# Substitutions in a minibinder against a RelE/ParE family toxin

The target is a type II toxin-antitoxin system RelE/ParE family toxin from Campylobacterales.

Target sequence, possibly a single domain: MQILLTNKAEKFLAKQYKGDPHGIHLVRLFIDTHLQESPNPTTLPNCAKLQGRYKSMGNLWRWRVGRYRIIGDVKSQQLTLEIIEITTRENAY

Starting binder: SRAARERRRGLQDFIEIALAEGVARNIDQVRFVYRQSLEEAGPEERRELRRMFRAFLREARRLQ

Modelled complex:
Amino acid sequence: MQILLTNKAEKFLAKQYKGDPHGIHLVRLFIDTHLQESPNPTTLPNCAKLQGRYKSMGNLWRWRVGRYRIIGDVKSQQLTLEIIEITTRENAY
Amino acid sequence: SRAARERRRGLQDFIEIALAEGVARNIDQVRFVYRQSLEEAGPEERRELRRMFRAFLREARRLQ
């Protein structure tokens, strides 16, 4: 699947790398391997669909990698996953 | 420690993905994460990480 990161997601990765290079390396590895290679990353075992207030924001899903959560909009018709945010708090969404 | 817990969680995430998606295709990522975690681990954490990786290898062999 084609992976696009928003500026917000890229800025988080850059900022967080300074304090947690190991954790961010795992996030990058997951994005560059399992997310990119999967024809449907919502079937991955670390995936859950976002509920509640997130339904109006699109087809939003989250993937857990260590302490991080990757939040993305799955655009299946375009075979594209847009990563809109990466965070350490699932309840923030 | 919190760092040790986070390293264990990260390794476990990649192990679970490999077991679910196919070990042969994904074992290199698990091994990489394992080795990277060992570089930062103290003696107690290293023993636990080795235990996790050996358990993964046993399960992977059983599935083959």
């Amino acid at each position: 699947m084609q992976i696009l990161l928003t500026n917000k997601a890229e800025k988080f990765l850059a900022k967080q790398y300074k304090g947690d290079p190991h954790g961010i390396h795992l996030v990058r590895l997951f994005i560059d391997t399992h997310l990119q290679e999967s024809p449907n990353p919502t079937t991955l075992p670390n995936c859950a669909k976002l509920q509640g207030r997130y339904k109006s924001m699109g087809n939003l899903w989250r993937w857990r990698v260590g302490r991080y959560r990757i939040i993305g909009d799955v655009k299946s018709q375009q075979l594209t996953l847009e990563i809109i945010e990466i965070t350490t708090r699932e309840n923030a969404y | 420690s919190r760092a040790a817990r986070e390293r264990r969680r990260g390794l476990q995430d990649f192990i679970e993905i490999a077991l679910a998606e196919g070990v042969a295709r994904n074992i290199d990522q698990v091994r990489f994460v394992y080795r990277q975690s060992l570089e930062e681990a103290g003696p107690e954490e290293r023993r636990e990480l080795r235990r996790m990786f050996r358990a993964f290898l046993r399960e992977a062999r059983r599935l083959q």

Every structure and outcome here comes from computation, and none has been measured.

1. What happens when the binder's second helix changes valine 33 to tyrosine and serine 37 to glutamine? In the starting design, our first template, Val33 rests against target Leu26 and Ser37 grazes target His22. The variant comes out far behind in the prediction, with no reliable binding mode. Both side chains grow, so crowding is a plausible cause.

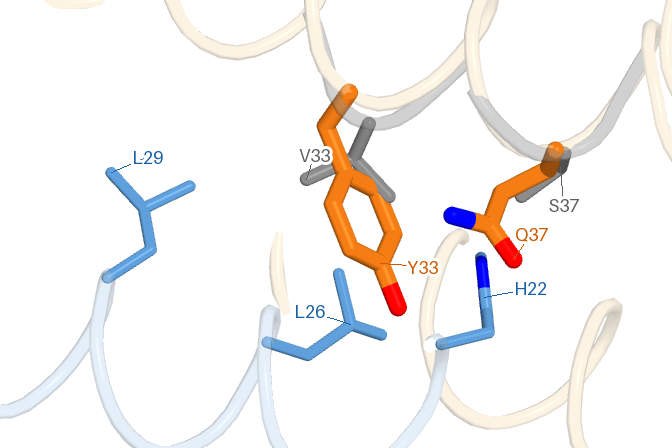
Valine 33 to tyrosine and serine 37 to glutamine, overlaid on the template's pose, with old side chains gray, new ones orange, and target His22, Leu26 and Leu29 blue. The close-ups each come from a single predicted structure, whose polar contacts are dashed; the discussion ignores those that don't recur across predictions.

2. What about arginine 9 to lysine and phenylalanine 14 to glutamine, in the first helix? Arg9 lies against target Gly66, while Phe14 nestles among target Leu26, Leu29, Phe30 and His34. Computed binding goes down sharply, and the binder cannot be placed with confidence. A polar amide probably suits that greasy patch poorly, though the lysine may contribute.

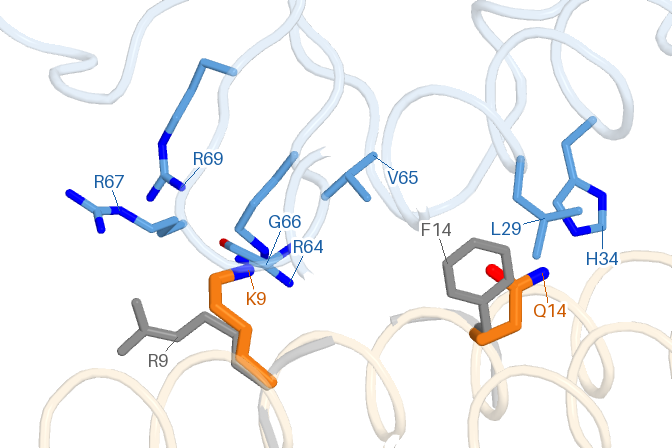
Phenylalanine 14 to glutamine and arginine 9 to lysine, overlaid on the template's pose near target Leu29, His34 and Gly66.

3. How does the second helix take glutamine 29 to valine and glutamate 39 to alanine? Gln29 touches target Leu29 and Thr33, while Glu39 has no lasting contact with the target. The pair comes out ahead in the prediction and becomes the template. Val29 keeps only the Leu29 contact, and Ala39 stays off the interface. Valine may suit its nonpolar neighbor and alanine may steady the helix, but this trial cannot separate them.

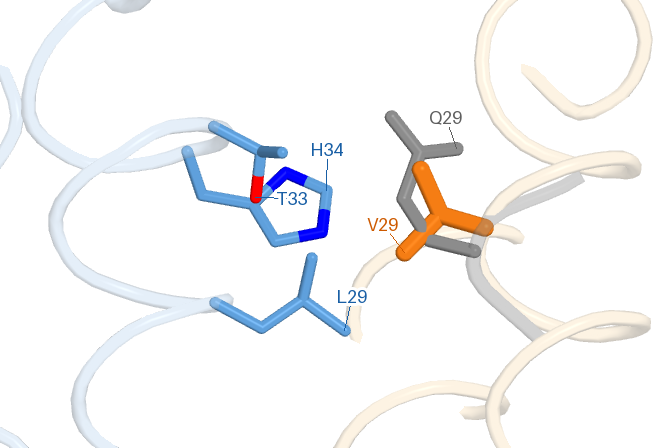
Glutamine 29 to valine beside target Leu29, Thr33 and His34.

4. What follows from aspartate 13 to phenylalanine and isoleucine 17 to methionine? In the first helix, Asp13 hydrogen-bonds to the backbone of target Gly66, and Ile17 fits against target Phe30, His34, Pro45 and Asn46. The variant is expected to be a much weaker binder, and its placement is uncertain. Phenylalanine cannot make that hydrogen bond, and flexible methionine may fill isoleucine's niche less well.

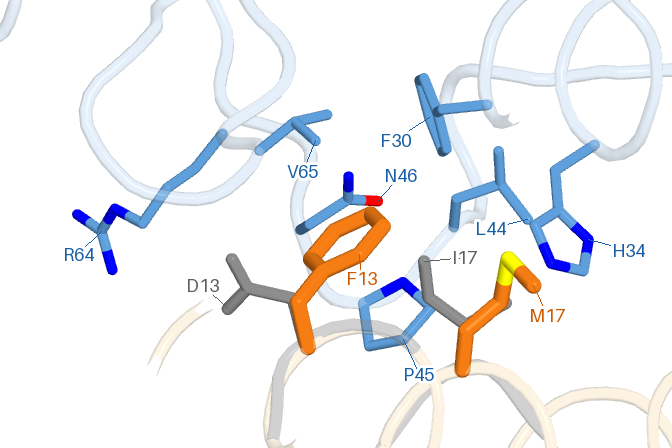
Aspartate 13 to phenylalanine and isoleucine 17 to methionine, overlaid on the template's pose near target Phe30, His34, Pro45 and Arg64.

5. How does the binder fare with arginine 2 to glutamate and serine 37 to histidine? Arg2 sits near the like charge of target Arg67, and Ser37 just brushes target His22. This pair underperforms badly in silico. Glu2 finds no steady partner, while His37 touches target His22 and Leu26, and both it and binder Glu40 hydrogen-bond to His22. These seemingly favorable contacts do not explain the loss.

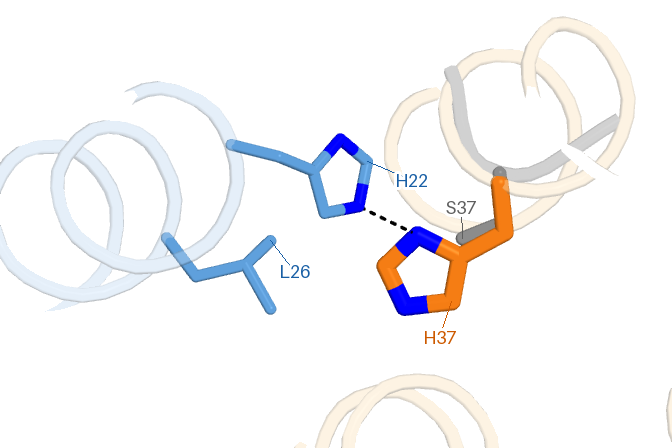
Serine 37 to histidine beside target His22 and Leu26.

6. What comes of glutamate 6 to tyrosine and glutamate 16 to leucine? On the first helix, Glu6 leans on target Arg67, and Glu16 hardly reaches target Pro45. Together they are predicted to be very harmful. Tyr6 and Leu16 keep much the same contacts, so the cost may lie in removing negative charge near the target's arginines.

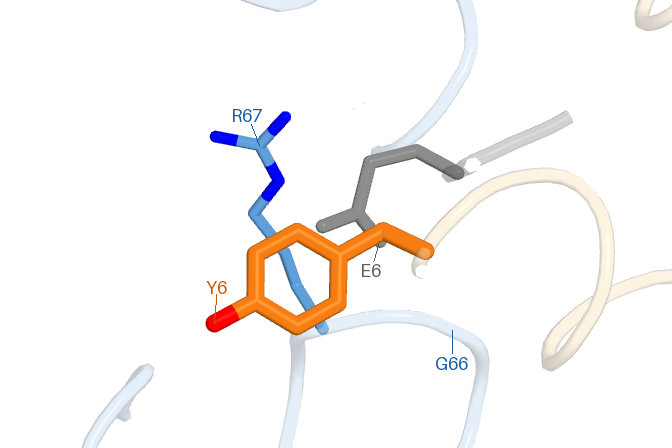
Glutamate 6 to tyrosine near target Gly66 and Arg67.

7. What if the binder changes isoleucine 17 to leucine and valine 29 to aspartate? Ile17 sits among target Phe30, His34, Pro45 and Asn46, and Val29 meets target Leu29. Computed binding goes down steeply. Leu17 trades target Asn46 for Leu44, Asp29 stays against Leu29, and binder Glu21 gains a hydrogen bond to target His34. Either the altered branching or a charge pressed against a nonpolar side chain could be responsible.

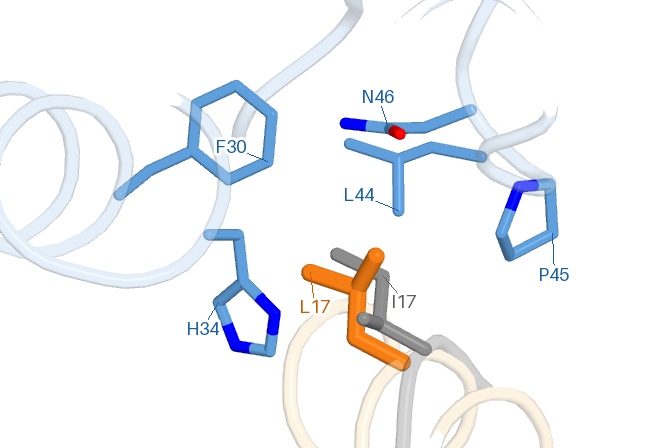
Isoleucine 17 to leucine among target Phe30, His34, Leu44, Pro45 and Asn46.

8. How do phenylalanine 14 to methionine and valine 29 to leucine compare with the template? Both old residues touch target Leu29, and Phe14 also reaches target Leu26, Phe30 and His34. The variant falls far behind in the prediction and yields no trustworthy pose. Since both replacements are hydrophobic, shape seems to matter at one or both positions.

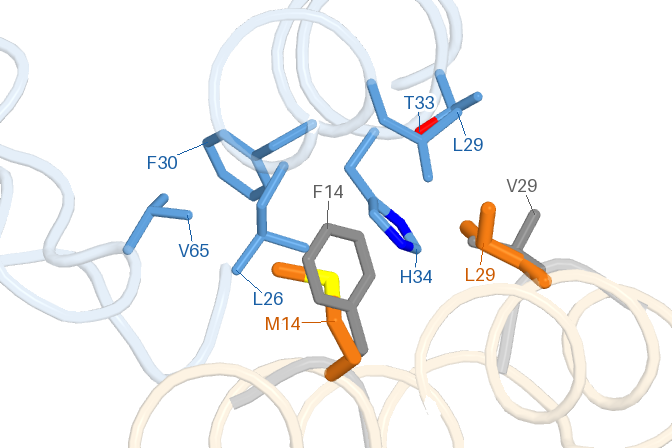
Phenylalanine 14 to methionine and valine 29 to leucine near target Leu26, Leu29, Phe30 and His34.

9. What does returning valine 29 to glutamine do by itself? Val29 lies against target Leu29. The substitution is predicted to be harmless, with about the same computed binding, and the template keeps valine. Gln29 touches target Leu29 and His34 and hydrogen-bonds to Thr33 and His34. Meanwhile binder Phe14 and Asn26 lose contact with His34, and binder Phe32 with Leu29, so gains and losses may cancel. Valine alone therefore cannot claim the gain in trial 3.

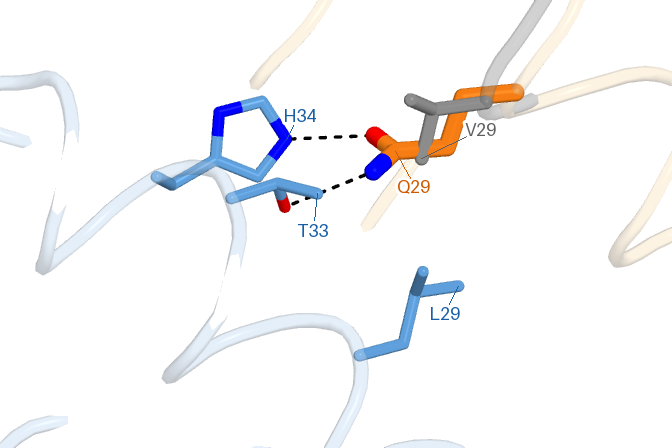
Valine 29 to glutamine beside target Leu29, Thr33 and His34.

10. What is the effect of serine 37 to aspartate alone? Ser37 makes only glancing contact with target His22. The result is expected to be a far weaker binder. Asp37 hydrogen-bonds to His22, while binder Asn26 loses its contact with target His34. Alongside the glutamine and histidine variants, this suggests that a small, neutral residue matters more here than an added hydrogen bond.

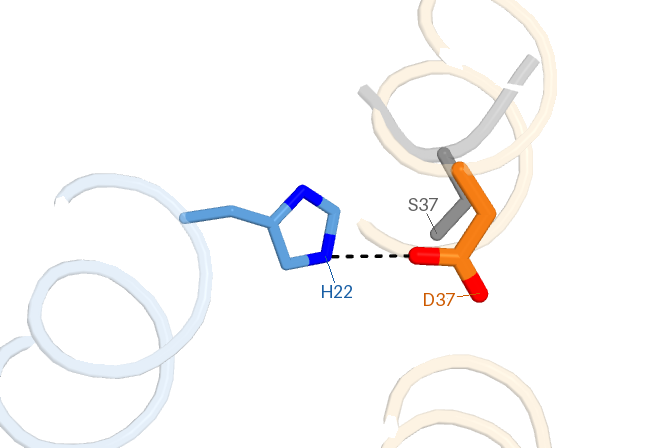
Serine 37 to aspartate beside target His22.

11. And asparagine 26 to tyrosine? In the second helix, Asn26 rests on target His34. The substitution is predicted to be strongly harmful. Tyr26 keeps that contact and hydrogen-bonds to target Glu37, and binder Glu21 gains hydrogen bonds to target His34 and Ser38. The contacts leave the loss unexplained, though asparagine often stabilizes the start of a helix and may do so here.

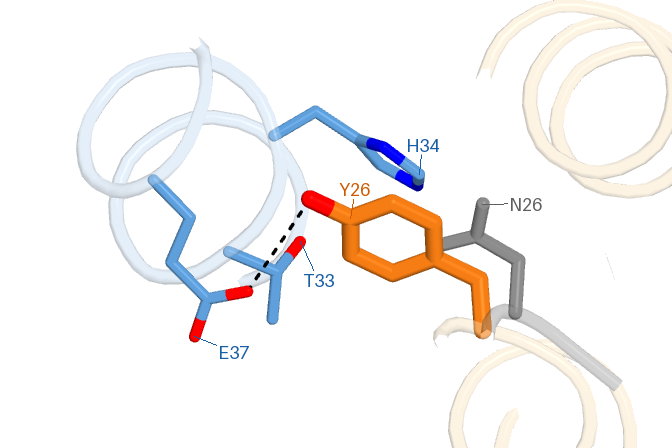
Asparagine 26 to tyrosine near target Thr33, His34 and Glu37.

12. What happens when isoleucine 17 to leucine joins serine 37 to aspartate? Ile17 contacts target Phe30, His34, Pro45 and Asn46, while Ser37 skims target His22. The combination underperforms by a wide margin in silico. Leu17 again swaps target Asn46 for Leu44, and Asp37 again bonds to His22. Aspartate alone produces a large predicted loss, so leucine evidently fails to rescue it, but its own effect is unknown.

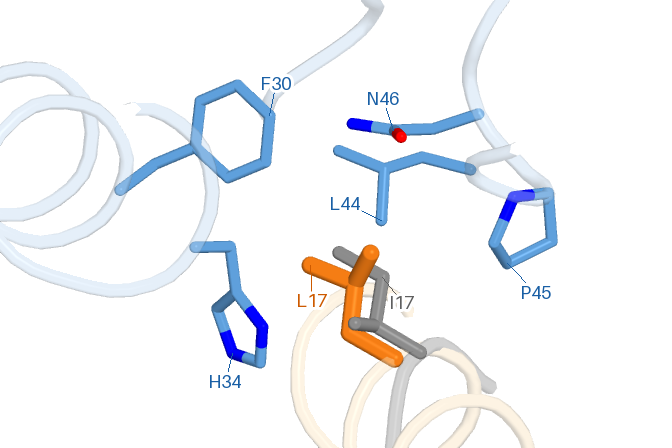
Isoleucine 17 to leucine with target Phe30, His34, Leu44, Pro45 and Asn46.

13. Where do glutamate 21 to tryptophan and phenylalanine 32 to glutamine lead? Glu21 in the first helix touches target Leu44, and Phe32 in the second touches target Leu29. Computed binding goes down a long way. Both contacts survive, Trp21 adds target Ser38, binder Val29 reaches target Thr33, and binder Glu40 hydrogen-bonds to target His22. None of this explains the drop, which may reflect the lost charge at 21 or the lost ring at 32.

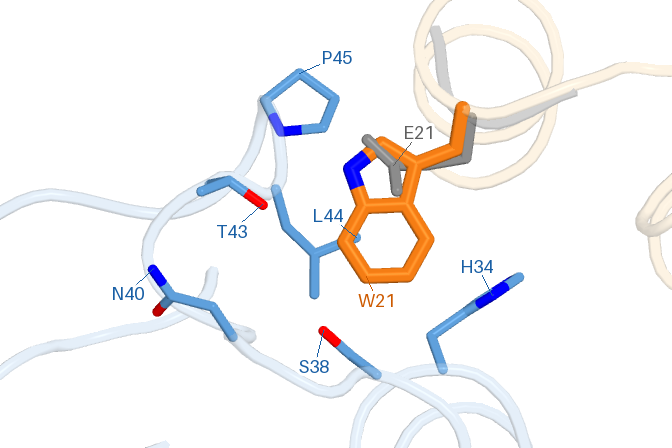
Glutamate 21 to tryptophan near target His34, Ser38 and Leu44.

14. How does the first helix respond to aspartate 13 to glutamate and alanine 20 to tryptophan? Asp13 bonds to the backbone of target Gly66, and Ala20 sits on target Pro45. The pair comes out behind in the prediction. Both interactions persist, and Trp20 hydrogen-bonds to the backbone of target Thr43. Binder Glu21, Val29 and Gln36 gain contacts with target His34, Thr33 and His25 respectively, but binder Glu6 leaves target Arg67. The larger side chains may shift how the binder sits.

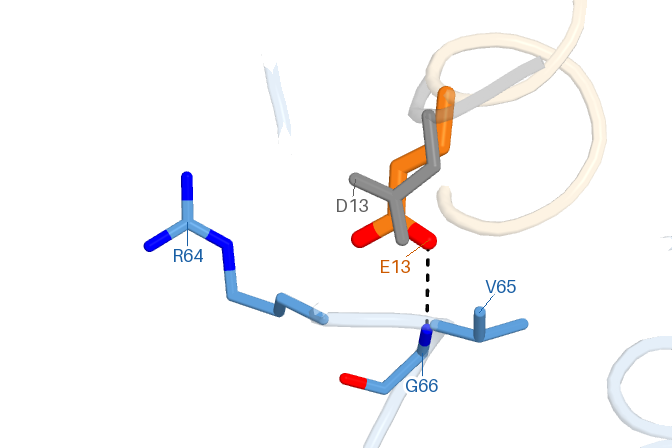
Aspartate 13 to glutamate beside target Arg64, Val65 and Gly66.

15. What does phenylalanine 32 to tyrosine change? The binder's Phe32 ring lies against target Leu29. This variant outperforms the template in silico and replaces it. Tyr32 keeps the Leu29 contact, and also rests against target His25 and hydrogen-bonds to it. The likely advantage is a hydroxyl that finds a partner while the ring goes on packing.

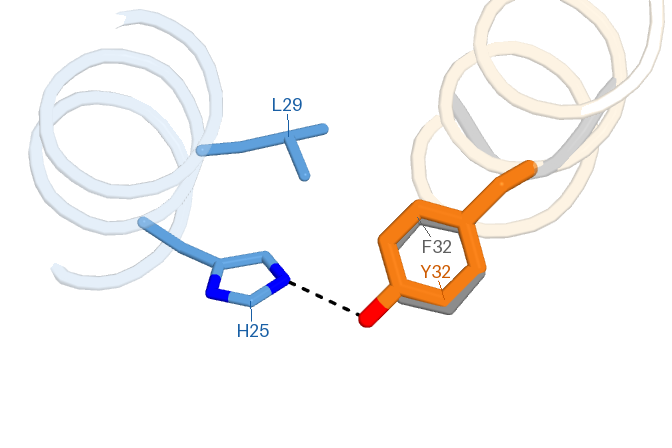
Phenylalanine 32 to tyrosine beside target His25 and Leu29.

16. What about glutamate 6 to aspartate with arginine 9 to glutamate? Glu6 touches target Arg67, while Arg9 lies on target Gly66, near the like charge of target Arg89. Computed binding goes up, and both substitutions enter the template. Asp6 still touches Arg67, and both new residues form salt bridges with Arg89. Binder Arg5 and Asp13 also settle against target Arg89 and Arg64 respectively. Turning repulsion into attraction probably helps, though neither substitution is tested alone.

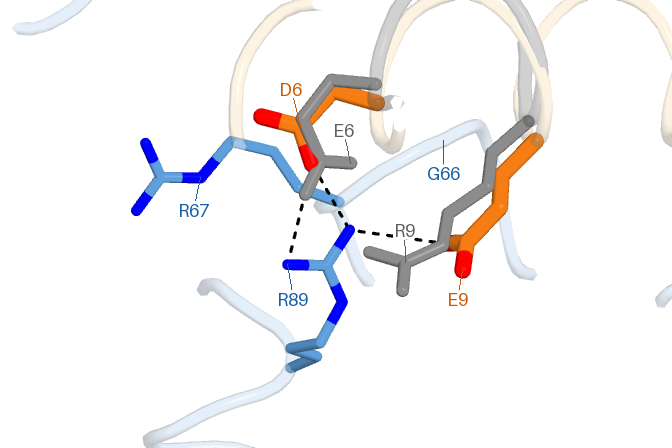
Glutamate 6 to aspartate and arginine 9 to glutamate near target Gly66, Arg67 and Arg89.

The best design overall carries Asp6, Glu9, Val29, Tyr32 and Ala39, and comes out far ahead of the start in the prediction.

Final binder: SRAARDRREGLQDFIEIALAEGVARNIDVVRYVYRQSLAEAGPEERRELRRMFRAFLREARRLQ

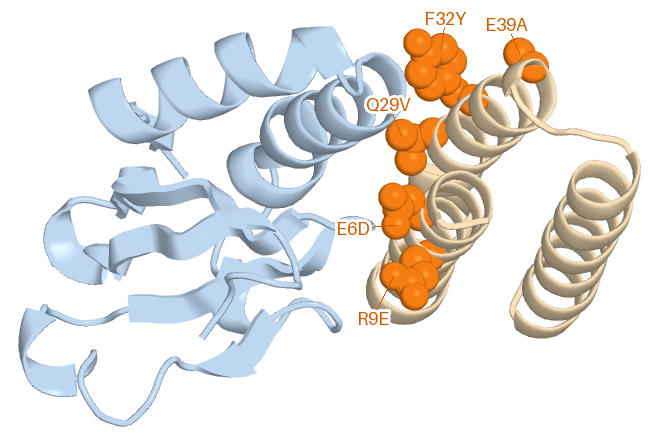
The final complex, with the target pale blue, the binder pale orange, and side chains that differ from the start as orange spheres.

Against this target, the predictions favor a closely fitted hydrophobic center. Binder Phe14 and Ile17 cover the surface around target Leu26, Leu29, Phe30, His34 and Pro45, flanked by the binder's compact Val33 and Ala20. Binder position 29 accepts valine or glutamine, and position 32 favors tyrosine, which reaches both target Leu29 and His25.

They also favor an acidic face on the binder's first helix. In the final model, Asp6 and Glu9 pair with target Arg89, Asp13 and Glu16 pair with target Arg64, and Asp13 holds the backbone of target Gly66.

The clearest things to avoid in the binder are aspartate at 37 and tyrosine at 26, each predicted to be very harmful alone. Replacing Phe14, Ile17 or Val33, or removing acidic residues from the first helix, also looks risky, although that evidence comes from paired substitutions. Extra contacts alone are a poor guide, since several variants gain hydrogen bonds and still fall far behind in the prediction.